Substitutions in a minibinder against a YgiT-type zinc finger protein

The target is a YgiT-type zinc finger domain-containing protein from Methanomicrobia.

Target sequence: MEPCSLCGGEMEVKKVEVIKKVAGKVVVVKDVPAWVCKQCGERYYLIDTVERINEILREVSEEKVKVQKIFAAELNFKAAIPG

Starting binder sequence: GPPKPTILPKFEGDPDDPEDARAIMRKFEAVKAAAENAEFIVTQKDFDMITKAMQVVIKYFGGELPN

Predicted complex (target, then binder):
Amino acid sequence: MEPCSLCGGEMEVKKVEVIKKVAGKVVVVKDVPAWVCKQCGERYYLIDTVERINEILREVSEEKVKVQKIFAAELNFKAAIPG
Amino acid sequence: GPPKPTILPKFEGDPDDPEDARAIMRKFEAVKAAAENAEFIVTQKDFDMITKAMQVVIKYFGGELPN
Repeated sequence: MEPCSLCGGEMEVKKVEVIKKVAGKVVVVKDVPAWVCKQCGERYYLIDTVERINEILREVSEEKVKVQKIFAAELNFKAAIPG
Repeated sequence: GPPKPTILPKFEGDPDDPEDARAIMRKFEAVKAAAENAEFIVTQKDFDMITKAMQVVIKYFGGELPN
């Protein structure tokens, strides 16, 4: 594995969560393979992974894939502070 | 051993601007075409740009998302 191009740190392959907004929805894609630098935390993705994510996001926006629904909370910055 | 994977030059532009999004996607498609049997990687920032640019291109220039 080549060292991190930003900091020279050691890289490891991990599965990560990718969170994206698409068509007004928040979508979480689990188990995405990525190279993650152990030193600085920078993530790197293969082109094929990026293409796969684009395909998934499109299918979600077209409602052509079954998803597990999750609970999410949305707050305005000022509404979360009493007074 | 093998040479390090190639990190692509930075993607430029505002992916929320439809014309910039087209340019970003043209570059991405060109890189895919050049990547036969080569490992190309992108940073988190460029990953975010490409995914956003794709959505914008479909919305403003495709009119519909294909199956």

All structures and binding outcomes here are computed predictions, not measurements.

Trial 1. With the substitutions I50->D and L65->K, would the binder hold the target more firmly than the starting design does?

Prediction: No, far less firmly. Binder I50, in helix 2, rests against target V50, while loop residue L65 has no lasting contact. The variant cannot be placed reliably on the target. A charge beside the nonpolar V50 is a plausible cause, though neither substitution is tested alone. The starting design remains the parent, meaning the best design so far.

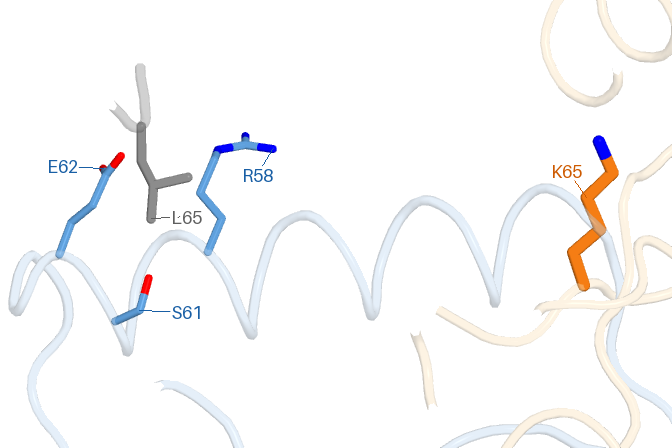
L65->K near target R58, S61 and E62, with the variant laid onto the parent's pose, the old side chain gray, the new one orange and target residues blue. These views use one predicted model apiece and draw its polar contacts as dashes; only those that persist from model to model count as bonds in the text.

Trial 2. Is the T51->S variant worth synthesizing for tighter binding?

Prediction: Yes, it likely binds better. In helix 2, binder T51 touches and hydrogen-bonds to target K20. Serine still touches K20 but bonds to target N54 instead, and binder L8 gains contact with target Y44. Losing a methyl group may let this helix settle more comfortably. The variant becomes the parent.

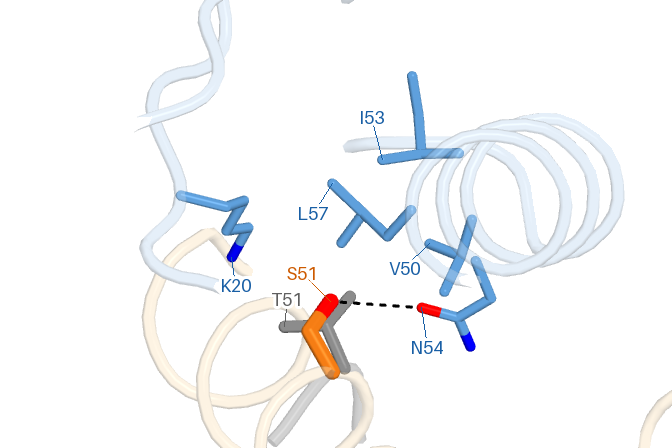
T51->S among target K20, V50, I53, N54 and L57.

Trial 3. Should the pair S51->A and Q55->L be avoided?

Prediction: Yes, modelled binding drops. Both helix 2 side chains lose their polar groups. Alanine only grazes target K20, N54 and L57, without the bond to N54. Leucine keeps glutamine's contact with target V22 but loses its hydrogen bond to the target K21 backbone. Either lost bond could contribute, and the parent stays.

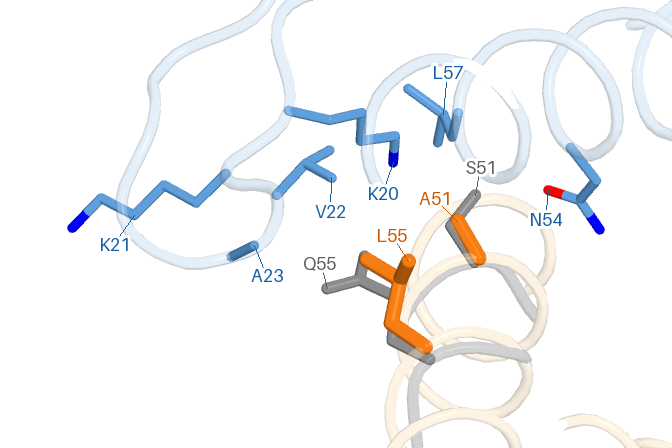
S51->A and Q55->L near target K20, K21, V22 and N54.

Trial 4. How does a variant with L8->F and F28->Y rank against the parent?

Prediction: Below it. Binder loop position 8 touches target Y44 with either side chain. In helix 1, Y28 keeps phenylalanine's contacts with target I47 and V50 and adds hydrogen bonds to target E51, while binder S51 loses its bond to target N54. The new bonds may not repay the cost of burying a hydroxyl, but the two substitutions cannot be judged separately. Neither is kept.

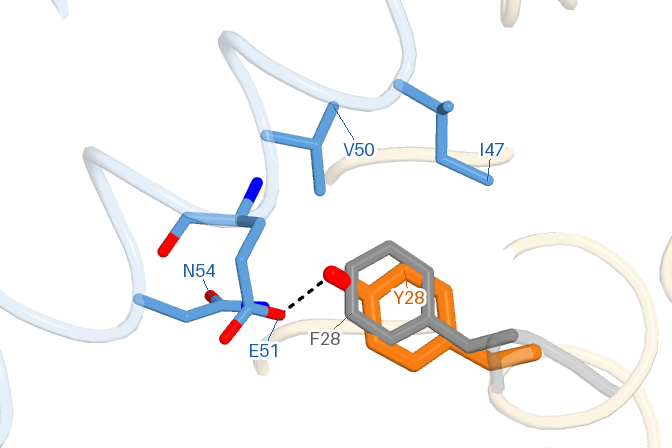
F28->Y beside target I47, V50, E51 and N54.

Trial 5. What is the likely effect of L8->K?

Prediction: Likely a loss in binding. This binder loop residue moves from target Y44 to target S5, and binder I41 loses contact with target Y45. Nonpolar packing may be a little looser in this variant, though the contacts do not establish the cause. The parent keeps L8.

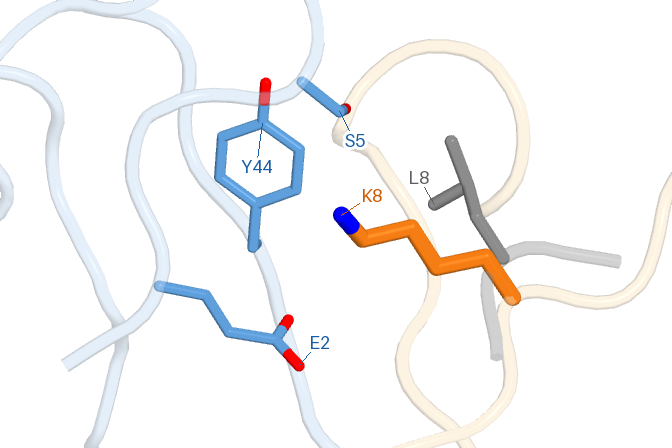
L8->K with target E2, S5 and Y44.

Trial 6. Put plainly, does combining F47->L with S51->T help or harm binding?

Prediction: It helps in the model. In helix 2, binder F47 reaches target V18, K20, Y45, V50 and I53, whereas leucine touches only Y45 and V50. Binder T51 rests on target L57, replacing serine's contacts with K20 and N54, and binder Q55 loses its bond to the target K21 backbone.

The lost contacts do not explain the gain, although the smaller leucine may fit this nonpolar patch with less strain. Because threonine restores the original residue, the advance over the starting design belongs to F47->L. This variant becomes the parent.

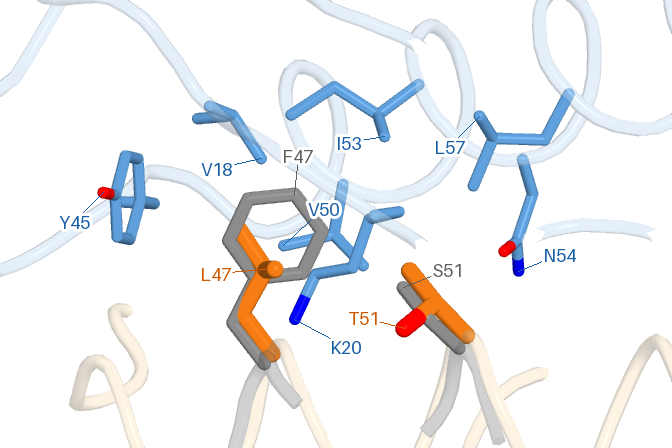
F47->L and S51->T facing target V18, K20, Y45, V50, I53, N54 and L57.

Trial 7. Would L8->V with E39->I give the binder a firmer hold?

Prediction: No, the expected hold is about as firm as before. Both positions lie in binder loops. Valine gives up leucine's contact with target Y44, and isoleucine only brushes target L46, against which glutamate rests. Neither contact appears essential in this parent, which stays unchanged.

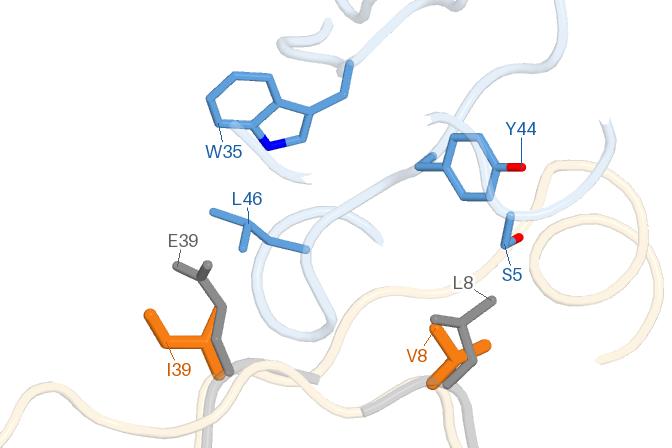
L8->V and E39->I near target S5, W35, Y44 and L46.

Trial 8. Is a variant carrying F28->N and T51->Q worth making?

Prediction: No, it probably binds far worse. The binder's F28 ring covers target I47, V50 and E51, whereas the small, polar asparagine scarcely reaches I47. Binder Q51 adds target K20 and N54 to threonine's contact with L57, and binder E39 leaves target L46. Uncovering the nonpolar patch is a likely cause, though glutamine may contribute. Both are discarded.

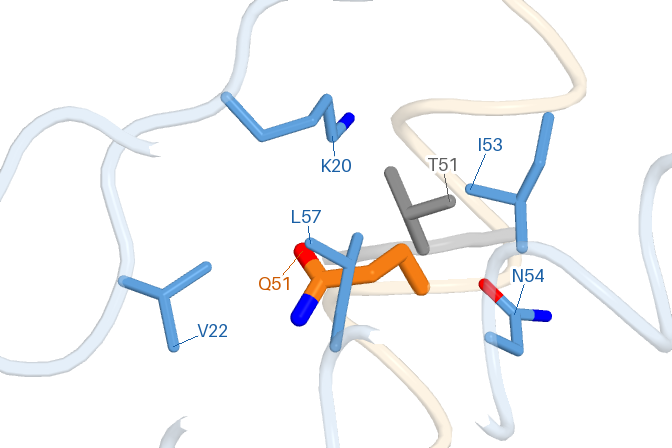
T51->Q among target K20, V22, I53, N54 and L57.

Trial 9. Should M49->L be avoided?

Prediction: Not necessarily; it looks neutral. Neither side chain makes lasting contact with the target from this position in binder helix 2, which probably explains why the exchange matters so little. The parent keeps M49.

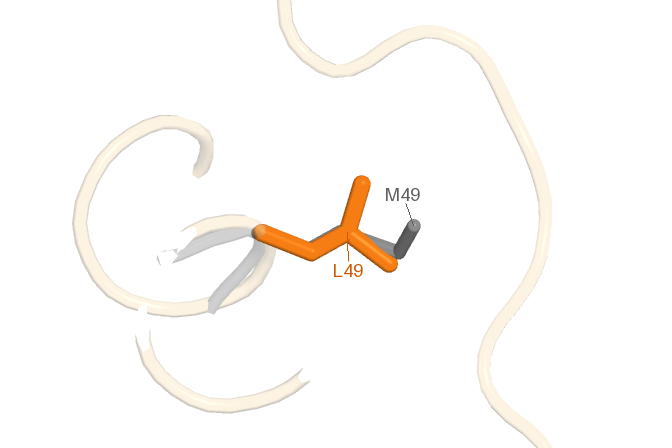
M49->L, with no target residue close enough to draw.

Trial 10. Where does L8->K rank when made in the current parent?

Prediction: About level with it. Lysine again leaves target Y44, now only skimming target S5, and binder I41 loses contact with target Y45 and L46. The same substitution is unfavorable in trial 5, so its effect seems to depend on the rest of the binder. The contacts do not explain the difference, and L8 stays.

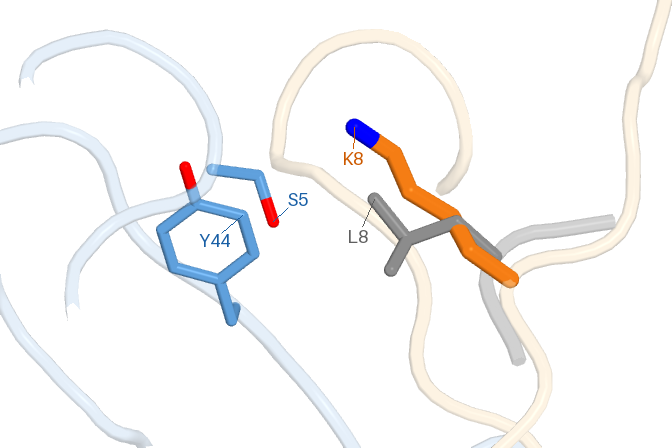
L8->K beside target S5 and Y44.

Trial 11. What is Q55->W likely to do?

Prediction: Likely no real change in binding. From helix 2, tryptophan keeps glutamine's contact with target V22 and extends to target L57, R58 and S61. Binder L47 gains target V18 and I53, while binder T51 shifts from target L57 to K20. The broader footprint brings no clear predicted benefit, and the parent stands.

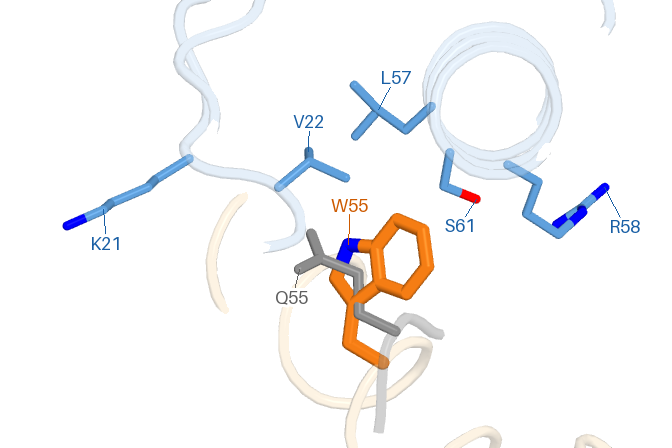
Q55->W near target K21, V22, L57, R58 and S61.

Trial 12. Does V42->E help or harm?

Prediction: It harms modelled binding greatly. Binder V42 sits in a short strand, where it forms a backbone-to-backbone hydrogen bond with target Y45 and lies against that residue. With glutamate, no reliable bound arrangement emerges. A carboxylate is probably costly to strip of water in these largely nonpolar surroundings. V42 stays.

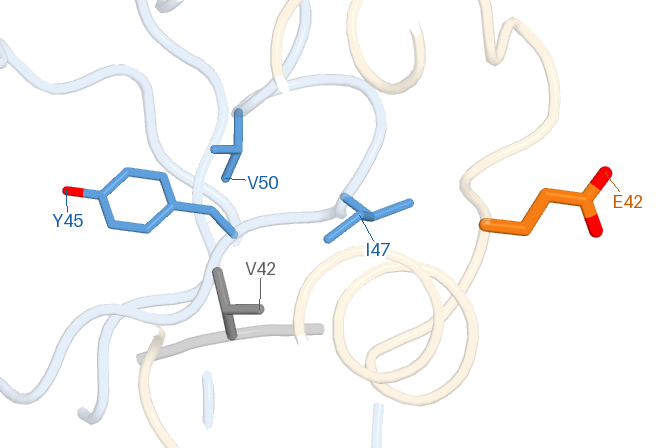
V42->E, laid onto the parent's pose, beside target Y45, I47 and V50.

Trial 13. With Q44->E and I50->L, would the binder hold on more firmly?

Prediction: No, the computed hold is far weaker. At the start of helix 2, binder E44 keeps glutamine's hydrogen bonds to target E42, R43 and Y45 and adds a salt bridge to target K20. Binder L50 only grazes target V50 and N54, and binder I41 loses target L46. Isoleucine's shape may suit V50 better, or the charge at binder position 44 may cost more than its salt bridge returns. Neither is carried forward.

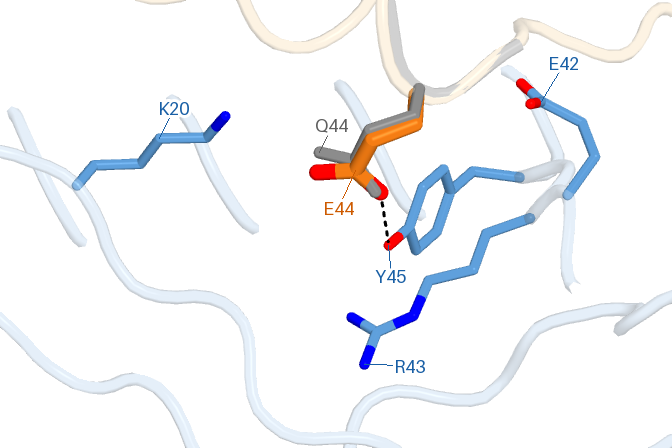
Q44->E with target K20, E42, R43 and Y45.

Trial 14. Is the combination of Q44->V and Q55->E worth synthesizing?

Prediction: No, it probably binds much worse. Binder V44 retains the backbone bonds to target E42 and R43 but loses glutamine's hydrogen bond and packing with target Y45. Binder E55 still touches target V22 and bonds to the target A23 backbone. Losing Y45 may matter, as may valine's low helix propensity, but E55 could share the blame. The parent is retained.

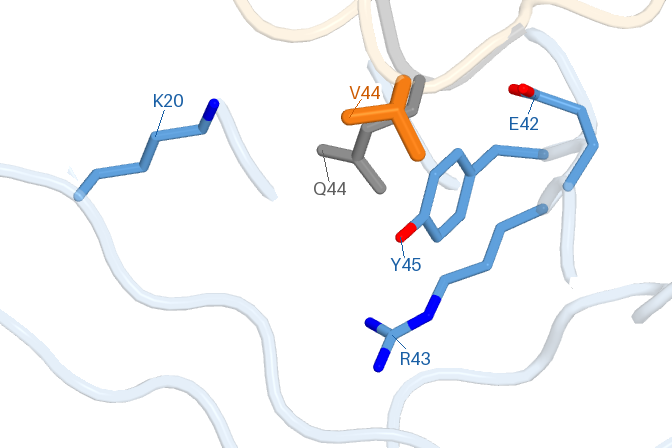
Q44->V with target K20, E42, R43 and Y45.

Trial 15. Is V42->Y a substitution to avoid?

Prediction: Yes, predicted binding drops sharply. Tyrosine keeps the strand's backbone bond to target Y45 and spreads onto target L46, I47 and V50. However, binder V31 and F40 both lose contact with I47, including F40's backbone hydrogen bond. The large ring seems to wedge its neighbors away. Together with trial 12, this suggests a need for something compact and nonpolar, and V42 stays.

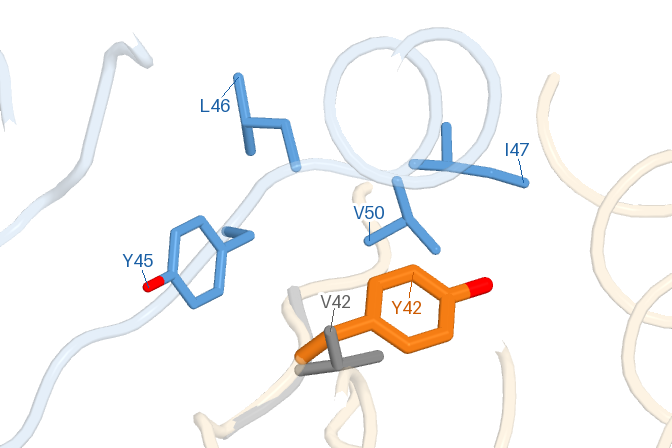
V42->Y against target Y45, L46, I47 and V50.

Trial 16. How does Q44->D with I50->H rank against the parent?

Prediction: Far below it. Binder D44 keeps hydrogen bonds to target R43 and Y45 but loses the one to target E42. Binder H50 still touches target V50 and adds a bond to target N54. Binder L8, E39 and I41 lose contact with target Y44, L46 and Y45, respectively. A short charged side chain and a polar ring may shift the binder along the target strand, though their effects are not separated. The parent stands.

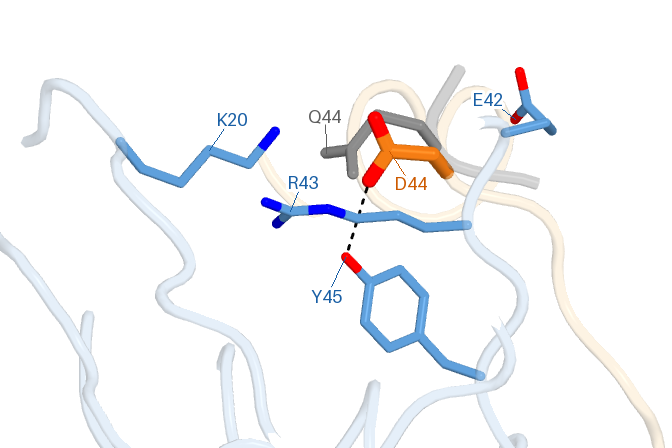
Q44->D with target K20, E42, R43 and Y45.

Which design is best overall?

It is the trial 6 variant, which differs from the start only by F47->L. It is predicted to bind far better than the starting design, with a confidently modelled interface.

Final binder sequence: GPPKPTILPKFEGDPDDPEDARAIMRKFEAVKAAAENAEFIVTQKDLDMITKAMQVVIKYFGGELPN

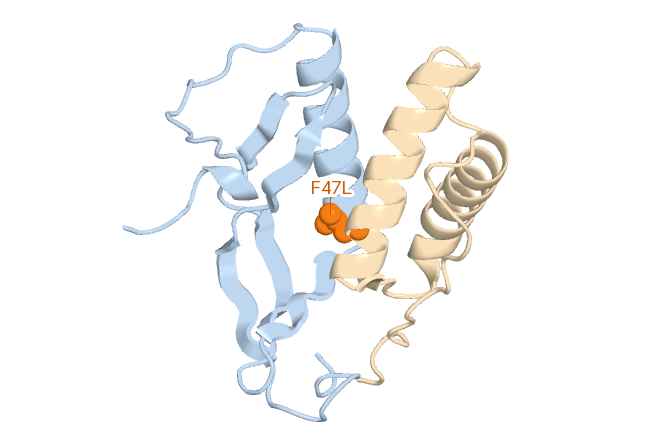
The final complex, with the target pale blue, the binder pale orange and the side chain that differs from the start as orange spheres.

What does this target want from a binder?

The predictions favor backbone pairing from binder F40, V42 and Q44 to target I47, Y45 and R43, beside a closely fitted nonpolar surface. Binder F28, V31, V42, L47 and I50 together cover target Y45, I47 and V50. Salt bridges from binder K32 to target E51 and binder D48 to target K20 also appear, but go untested.

The clearest preferences are leucine over phenylalanine at binder position 47 and a compact nonpolar residue at 42. Paired substitutions suggest, less certainly, keeping phenylalanine at 28, neutral, hydrogen-bonding glutamine at 44 and isoleucine at 50. Binder positions 8, 39, 49 and 55 tolerate some change in the final design. The predictions argue against charge or bulk at 42, probably against polar residues at 28 and 50, and against assuming that extra contacts mean tighter binding.